The target was S23 ribosomal protein from bacteria, or possibly one domain of it. Its binding site lay across two helical stretches and a short loop leading into the second, with hydrophobic side chains set among charged ones.

Target sequence: MVIKSNSYRDLEVWRKAITLAKNIYELTDAFPKKEMFGLSSQLTRNGVSVASNIAEGQARNSRREFLYFLNISLGSLAEIETQITIAKEIGYLSDEIQNRLFLLTDELTGMIKGLMNHLKQNI

Starting nanobody sequence: QLQLVESGGGLVQAGGSMRLSCAASGSISGSLMGWHRQAPGKQRELVAAIFLYMTDYDDSVKGRFTISRDNTKNTVYLQMNSLKVEDTAVYYCARATIRRNDGYDYWGQGTQVTVSS

This is the structural model for those sequences.
Amino acid sequence: MVIKSNSYRDLEVWRKAITLAKNIYELTDAFPKKEMFGLSSQLTRNGVSVASNIAEGQARNSRREFLYFLNISLGSLAEIETQITIAKEIGYLSDEIQNRLFLLTDELTGMIKGLMNHLKQNI
Amino acid sequence: QLQLVESGGGLVQAGGSMRLSCAASGSISGSLMGWHRQAPGKQRELVAAIFLYMTDYDDSVKGRFTISRDNTKNTVYLQMNSLKVEDTAVYYCARATIRRNDGYDYWGQGTQVTVSS
Repeated sequence: MVIKSNSYRDLEVWRKAITLAKNIYELTDAFPKKEMFGLSSQLTRNGVSVASNIAEGQARNSRREFLYFLNISLGSLAEIETQITIAKEIGYLSDEIQNRLFLLTDELTGMIKGLMNHLKQNI
Repeated sequence: QLQLVESGGGLVQAGGSMRLSCAASGSISGSLMGWHRQAPGKQRELVAAIFLYMTDYDDSVKGRFTISRDNTKNTVYLQMNSLKVEDTAVYYCARATIRRNDGYDYWGQGTQVTVSS
């Protein structure tokens, strides 16, 4: 018998954040090797941070703490968008590719903000 | 020089299914890959695109067509379900690198898809 739990694994926003991290890892594989400890490293760290902070916030089982960690995830998303913009500006990405990536980060931002608004209504 | 070869086209009845394949002669990892089609007397139009784990579809095929890829085989697929006569066209596989703003830089020769009523 498998015991299911009400955990962050059940959250659509967490699953989407995992997908974002996967996209970032594959994207940065296409960057020049000189970025291994530069832009590529910063992007991957922020990609992991979005999903990790969603999970940590939910796991603490407190609405106030969940809001706190969700806000950290929003910050990491803003850093990702900035780093994608930098990659485009220095020629690693085209405008079209940047726009496709922003569809995903915009979707996640909306989902996180929606969840935060729900949590604020029930404090 | 990258070569793209489409296969899997042919004749199919309306409502049927068909799977197109696009074999690349080199790596497609990190590339934007697209399926385009051109019906007689019409301009070539994008049908579906895949970049990393993200997909995009023309509204006329959304829910009926699925683009996918296998990087280990350097192959892109287009699964076409619930086919309509309007889907009749030559289907082309194309590739763009993520650095280019000028669209797709490699094209296959195309494969004919004919949907009969």

In the starting model, the binder's CDR2 lay against both helices, and its CDR3 followed the target loop around Ser94. Framework residues Arg69 and Asn71 reached the target's Glu26. Residues are numbered sequentially along each chain rather than by an antibody scheme.

All structures and effects of sequence changes were inferred from computer predictions, not measured. Each mutant was compared with the parent sequence, meaning the best design up to that point.

The first mutant combined Met54Thr in CDR2 with Arg99Lys in CDR3, and its predicted affinity was lower. In the parent sequence, Met54 had rested against the target's Arg100, and Arg99 against the target's Tyr92. The mutant could not be placed reliably on the target, so its contacts were unknown, and neither swap could take the blame alone.

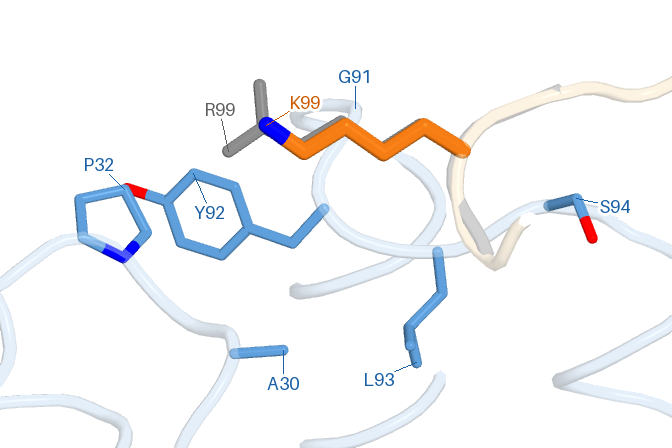
Arg99Lys near target Tyr92 and Ser94, with the old side chain in gray, the new one in orange and target residues in blue. Dashes in these pictures mark polar contacts in a single prediction; the text follows the consensus of the predictions, so the two can differ.

Phe51Val, in CDR2, raised predicted affinity greatly. Phenylalanine had touched the target's Ile97 and Leu101, while valine kept only Ile97. Elsewhere, binder Asp56 gained a salt bridge to target Arg100, although binder Leu52 and Ile98 lost contact with target Asn23 and Leu93, respectively. The smaller side chain may have let CDR2 settle more comfortably against the helix. This mutant became the parent sequence.

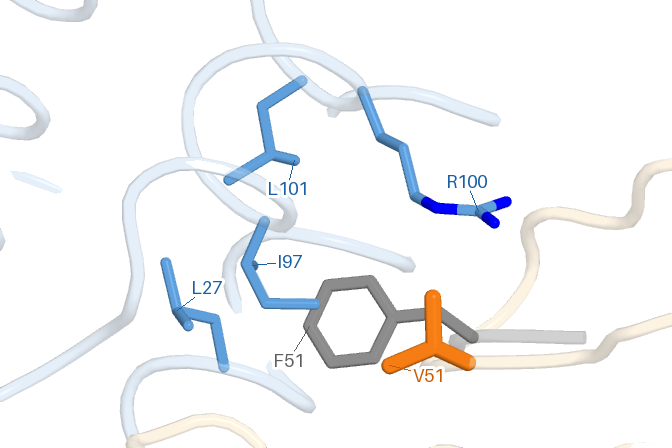
Phe51Val beside target Leu27, Ile97, Arg100 and Leu101.

With Arg100Asn and Asn101Arg together in CDR3, predicted affinity fell sharply. The binder's Arg100 had only grazed target Ser94, but Asn101 had sat against that serine and hydrogen-bonded to the backbone of target Asp95. A long arginine might fit poorly in place of that compact polar residue, though the swaps were not separated and no dependable model of the complex emerged.

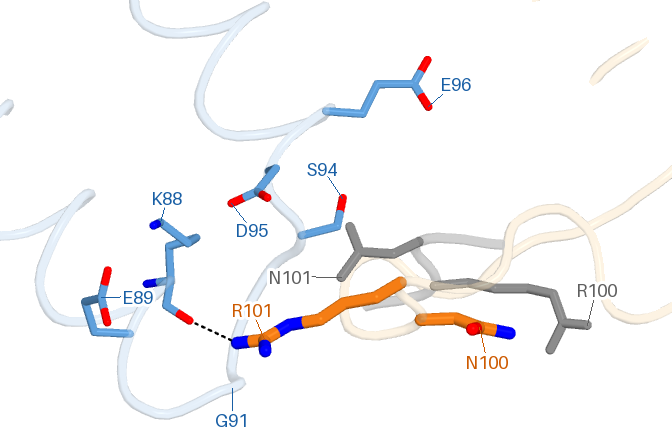
Arg100Asn and Asn101Arg near target Ser94, Asp95 and Glu96.

Tyr53Gly in CDR2 gave a much lower predicted affinity. Tyrosine had lain across the target's Lys22, Asn23 and Glu26, with its backbone hydrogen-bonded to Asn23. The mutant's position on the target was uncertain. Glycine both removes the side chain and makes the backbone more flexible, and either could have unsettled the loop.

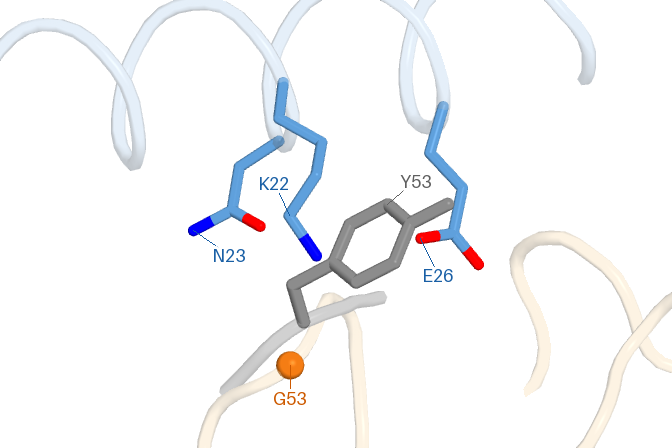
Tyr53Gly with target Lys22, Asn23 and Glu26.

Tyr53Arg, at the same position, also left predicted affinity far lower. Arginine kept the backbone hydrogen bond to target Asn23 and formed a salt bridge with Glu26, but it brought a positive charge close to the target's Lys22. Binder Asn71 also lost its hydrogen bond to Glu26. Those costs seemingly outweighed the new charge pair.

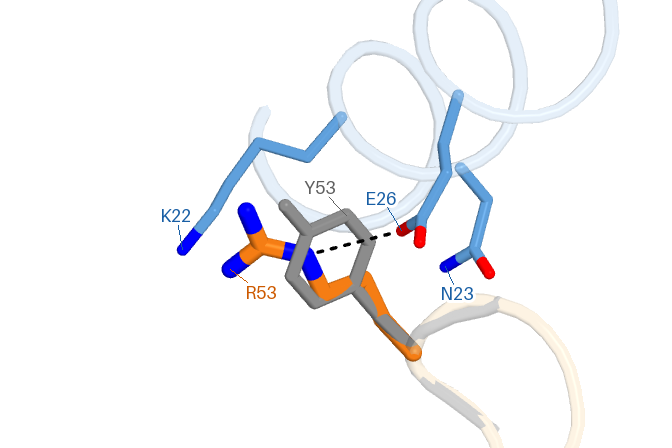
Tyr53Arg beside target Lys22, Asn23 and Glu26.

Pairing Tyr53Gly with Met54Val lowered predicted affinity steeply. The swaps removed the tyrosine from one target helix and shortened the methionine that had reached Arg100, Leu101 and Leu104 on the other. No trustworthy arrangement of the two proteins resulted. Since Tyr53Gly had been very damaging alone, this mutant said little about the valine.

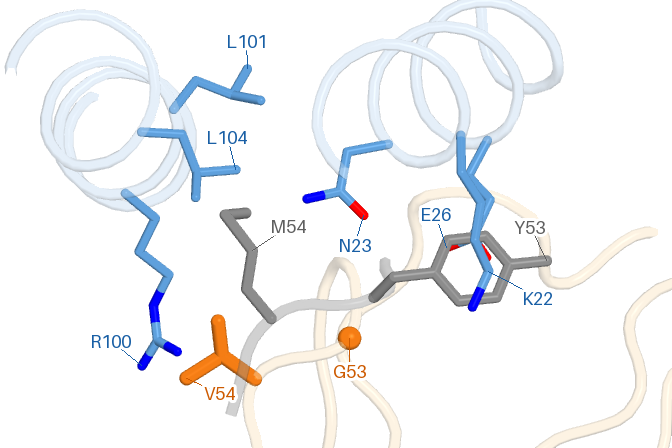
Tyr53Gly and Met54Val with target Lys22, Asn23, Glu26, Arg100, Leu101 and Leu104.

Val51Leu in CDR2 put predicted affinity far below that of the parent sequence. Valine had nestled against target Ile97, whereas the leucine mutant's placement was too uncertain to interpret. With both leucine and phenylalanine faring much worse than valine, hydrophobicity alone was evidently not enough. The position seemed to prefer a small side chain, perhaps one branched close to the backbone.

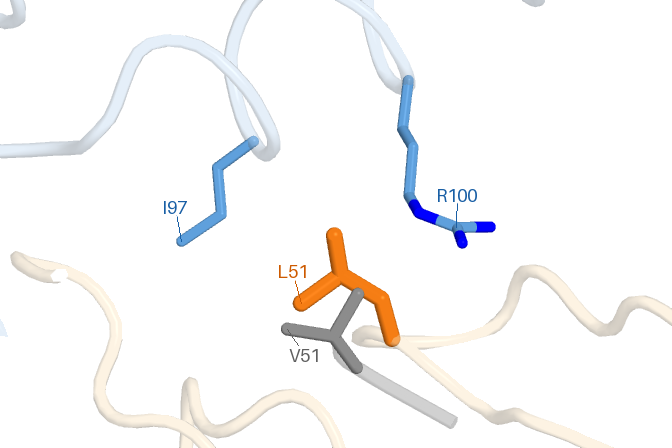
Val51Leu next to target Ile97 and Arg100.

After the CDR3 swap Asn101Thr, predicted affinity was about the same. Threonine only brushed target Ser94 and lacked asparagine's hydrogen bond to the backbone of Asp95. The salt bridge from binder Asp56 to target Arg100 disappeared too, suggesting that none of these contacts was essential in this setting. The parent sequence kept Asn101.

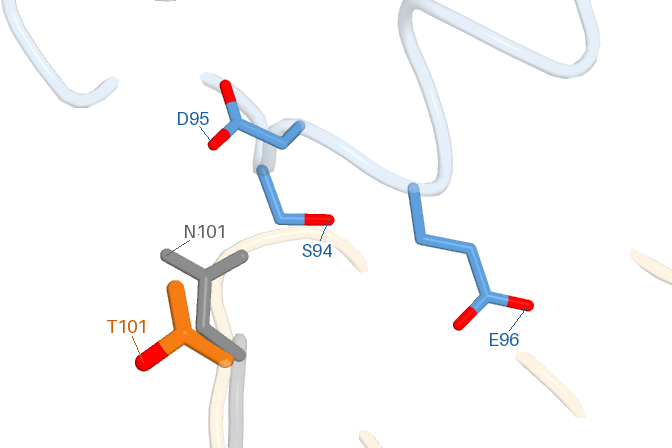
Asn101Thr near target Ser94, Asp95 and Glu96.

Met54Ile in CDR2 brought a large drop in predicted affinity. Isoleucine still touched the target's Arg100 and Leu101 and picked up Asn23, but it no longer reached Leu104. Although both residues are hydrophobic, methionine is longer, unbranched and more flexible, which may have helped it follow the helix surface.

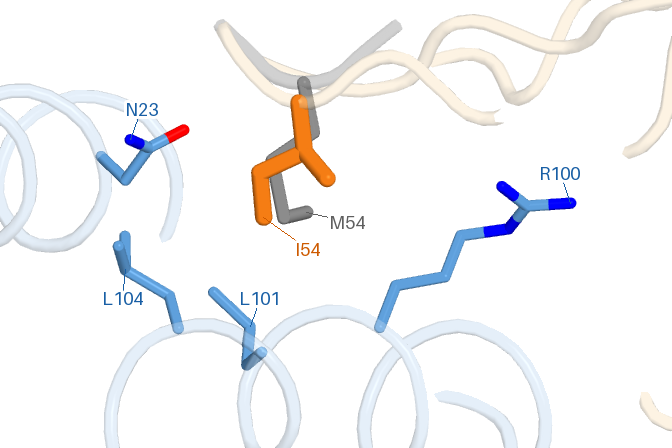
Met54Ile among target Asn23, Arg100, Leu101 and Leu104.

A mutant carrying Leu32Arg in CDR1 and Arg99Lys in CDR3 had higher predicted affinity. Leucine had scarcely reached the target's Glu96 and Arg100, whereas arginine formed a salt bridge with Glu96. Lys99 merely skimmed the target loop, where Arg99 had leaned on Tyr92. Binder Leu52 also gained contact with target Leu101, and binder Asn101 traded its hydrogen bond to the Asp95 backbone for bonds to Ser94 and the Glu96 backbone. The salt bridge was a plausible contributor, but neither swap was tested alone. Both entered the parent sequence.

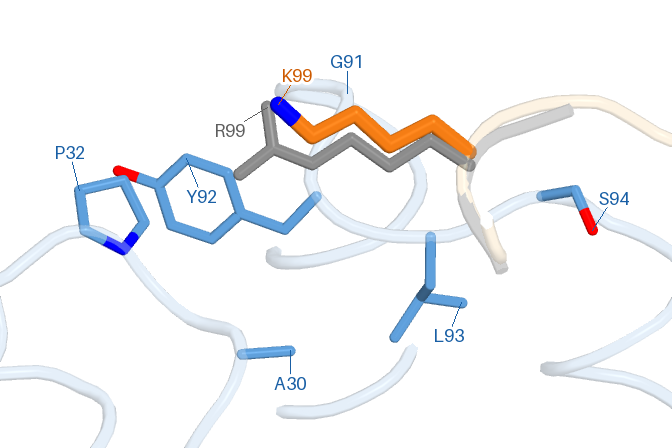
Arg99Lys beside target Gly91, Tyr92, Leu93 and Ser94.

Two CDR2 swaps, Met54Tyr and Asp56Tyr, together made predicted affinity much lower. Tyr54 lay against target Arg100 and hydrogen-bonded to its backbone, but lost methionine's contact with Leu101. Tyr56 found no consistent partner to replace the aspartate's salt bridge with that same arginine. New contacts from binder Ser29 to target Asp29 and from binder Ile98 to target Ala30 apparently did not compensate.

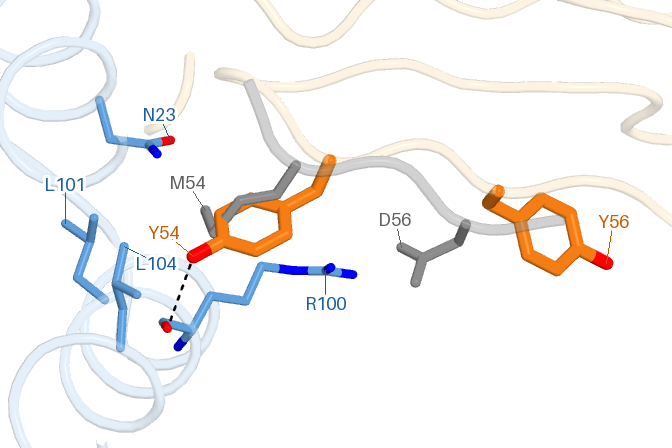
Met54Tyr and Asp56Tyr with target Asn23, Arg100, Leu101 and Leu104.

Gly30Phe in CDR1 sharply reduced predicted affinity. Glycine had hardly met target Ala30, while the new ring covered Glu26, Asp29 and Ala30. Binder Arg32 and Asn101 gained contacts too, but Leu52 lost target Leu101 and Asn71 lost its hydrogen bond to target Glu26. The added bulk may have nudged the binder out of a better fit.

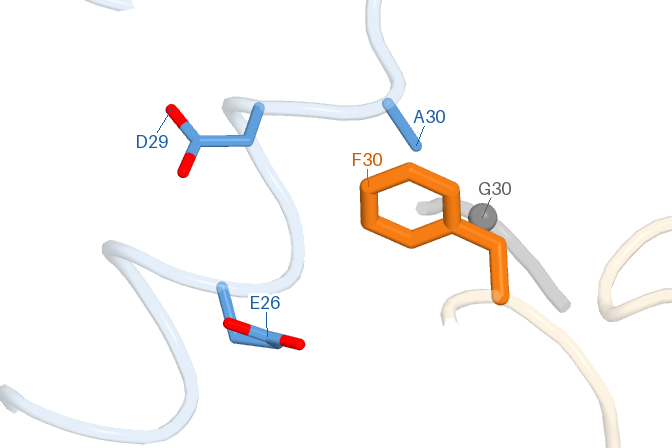
Gly30Phe beside target Glu26, Asp29 and Ala30.

For Leu52Thr in CDR2, predicted affinity was far lower. Leucine had spanned the two target helices, touching Glu26 and Leu27 on one and Leu101 on the other. Threonine is shorter and more polar, so it probably could not fill that space, though there was no reliable model of the complex to confirm this.

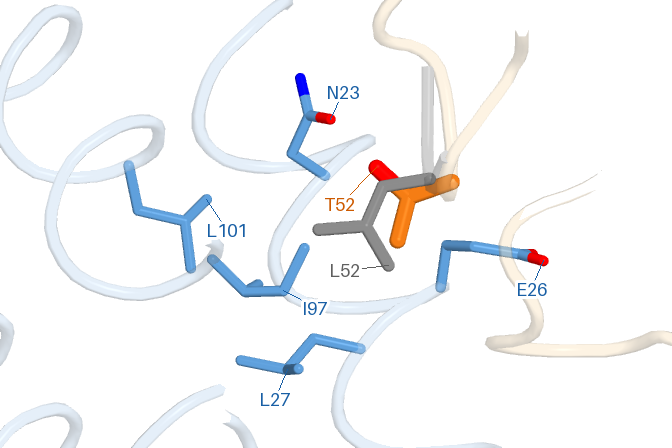
Leu52Thr laid onto the parent sequence's pose, near target Glu26, Leu27 and Leu101.

Arg32His in CDR1 came with Asp56Trp in CDR2, and predicted affinity dropped a long way. The salt bridges to target Glu96 and Arg100 both vanished, leaving the new rings with only glancing contacts. Binder Asn101 also lost its bond to the Glu96 backbone, while Val51 gained contact with target Arg100. Lost charge pairing was a likely cause, with each swap's share unknown.

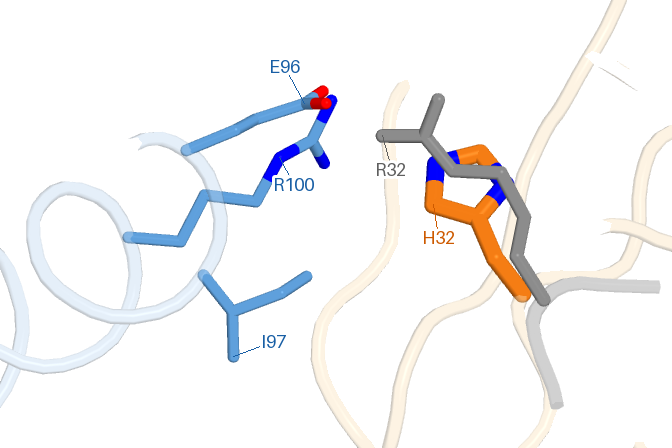
Arg32His near target Glu96, Ile97 and Arg100.

The CDR2 swap Tyr53Glu produced a much lower predicted affinity. Glutamate kept the backbone hydrogen bond to target Asn23 and made a salt bridge with Lys22, but sat close to the negative Glu26. This mirrored the arginine mutant: between the target's Lys22 and Glu26, either charge met a repelling neighbor as well as a partner.

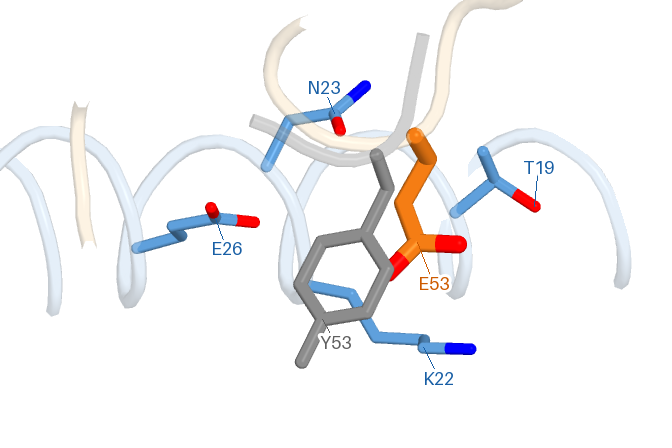
Tyr53Glu with target Thr19, Lys22, Asn23 and Glu26.

Ser29Asp in CDR1 lowered predicted affinity. The binder's serine had made only light contact with the target's Asp29 and Ala30. Aspartate placed a negative charge near two acidic target residues, Glu26 and Asp29, and repulsion probably outweighed a new contact between binder Val51 and target Arg100.

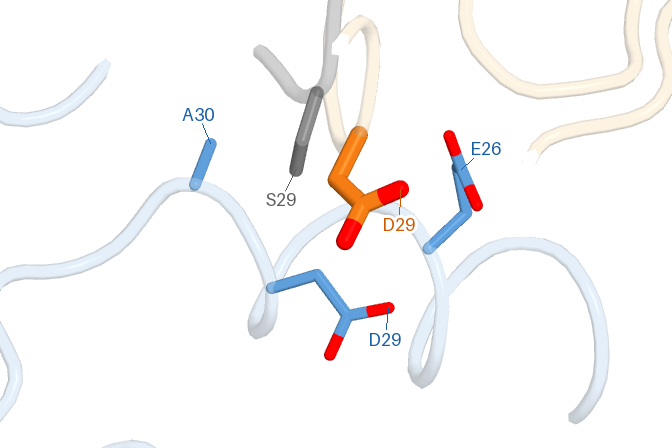
Binder Ser29Asp near target Glu26, Asp29 and Ala30.

With Arg100Thr in the binder's CDR3, predicted affinity rose. Both the old and new side chains only grazed target Ser94, so the contacts did not explain the gain. The swap was carried into the parent sequence.

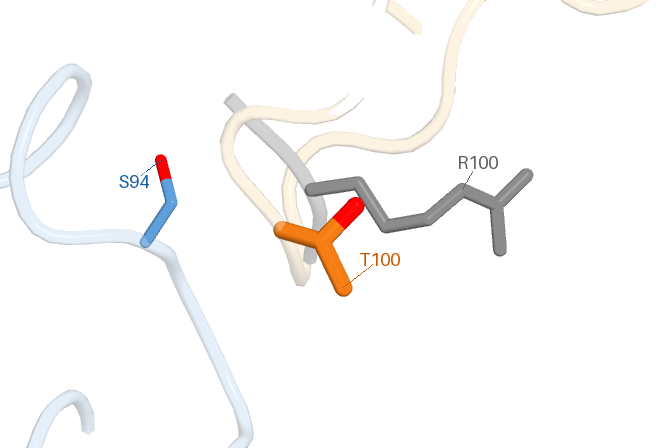
Binder Arg100Thr beside target Ser94.

Tyr53Ala in CDR2 left predicted affinity essentially unchanged. Alanine still touched target Lys22 and Asn23 and kept the backbone hydrogen bond to Asn23, though it lost Glu26, and binder Met54 lost target Leu101. The aromatic ring therefore seemed dispensable. Glycine's penalty more likely came from a looser backbone or the lack of even a methyl group, and those of arginine and glutamate from their charges. The parent sequence retained Tyr53.

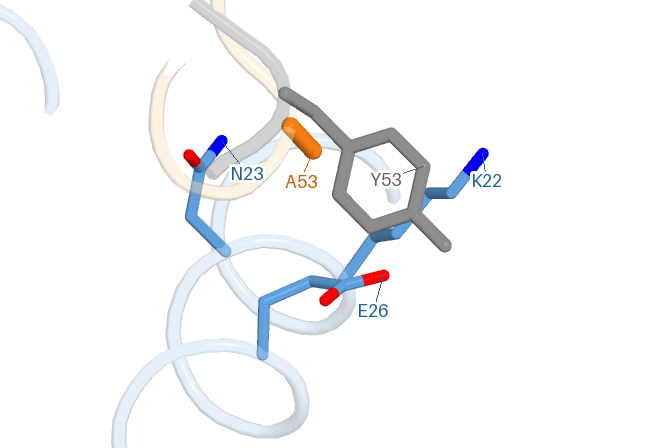
Tyr53Ala next to target Lys22, Asn23 and Glu26.

The best design overall carried Leu32Arg, Phe51Val, Arg99Lys and Arg100Thr, and its predicted affinity was far higher than that of the starting nanobody. Its interface was modelled with confidence.

Final nanobody sequence: QLQLVESGGGLVQAGGSMRLSCAASGSISGSRMGWHRQAPGKQRELVAAIVLYMTDYDDSVKGRFTISRDNTKNTVYLQMNSLKVEDTAVYYCARATIKTNDGYDYWGQGTQVTVSS

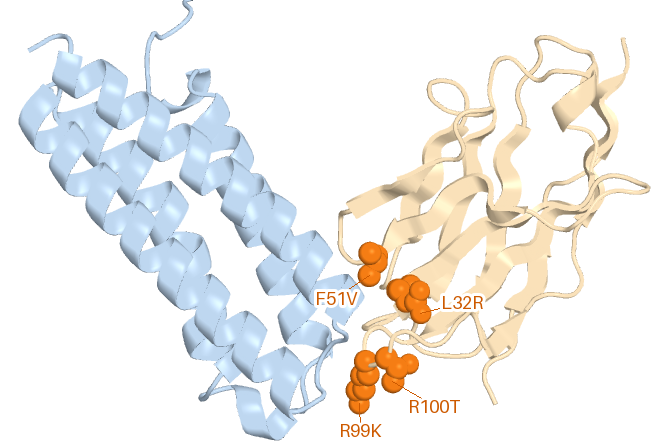
The whole final complex, with the target in pale blue, the binder in pale orange and side chains that differ from the start as orange spheres.

Against this target, the predictions favored a CDR2 with hydrophobic side chains of particular shapes. A small valine at binder position 51 sat on target Ile97, a leucine at 52 spanned Leu27 and Leu101, and a flexible methionine at 54 lay along Arg100, Leu101 and Leu104. Position 53 did best with an uncharged residue, either tyrosine or alanine, whose backbone hydrogen-bonded to target Asn23.

Polar contacts surrounded that core in the favored design. Binder Asp56 paired with target Arg100, while framework Arg69 and Asn71 held target Glu26. In CDR3, Asn101 and the backbone of Ile98 hydrogen-bonded to target Ser94, although threonine was tolerated at 101, and positions 69, 71 and 98 were never varied. Threonine was preferred to arginine at binder position 100. Arg32 was favored together with Lys99, but in the final model it rested on target Ile97, so its earlier salt bridge to Glu96 remained a tentative explanation.

The predictions argued against larger side chains at binder position 51, a short polar one at 52, glycine or a charge at 53, and early branching at 54. In CDR1, facing the target's acidic Glu26 and Asp29, they favored keeping negative charge away from position 29 and a bulky ring away from position 30.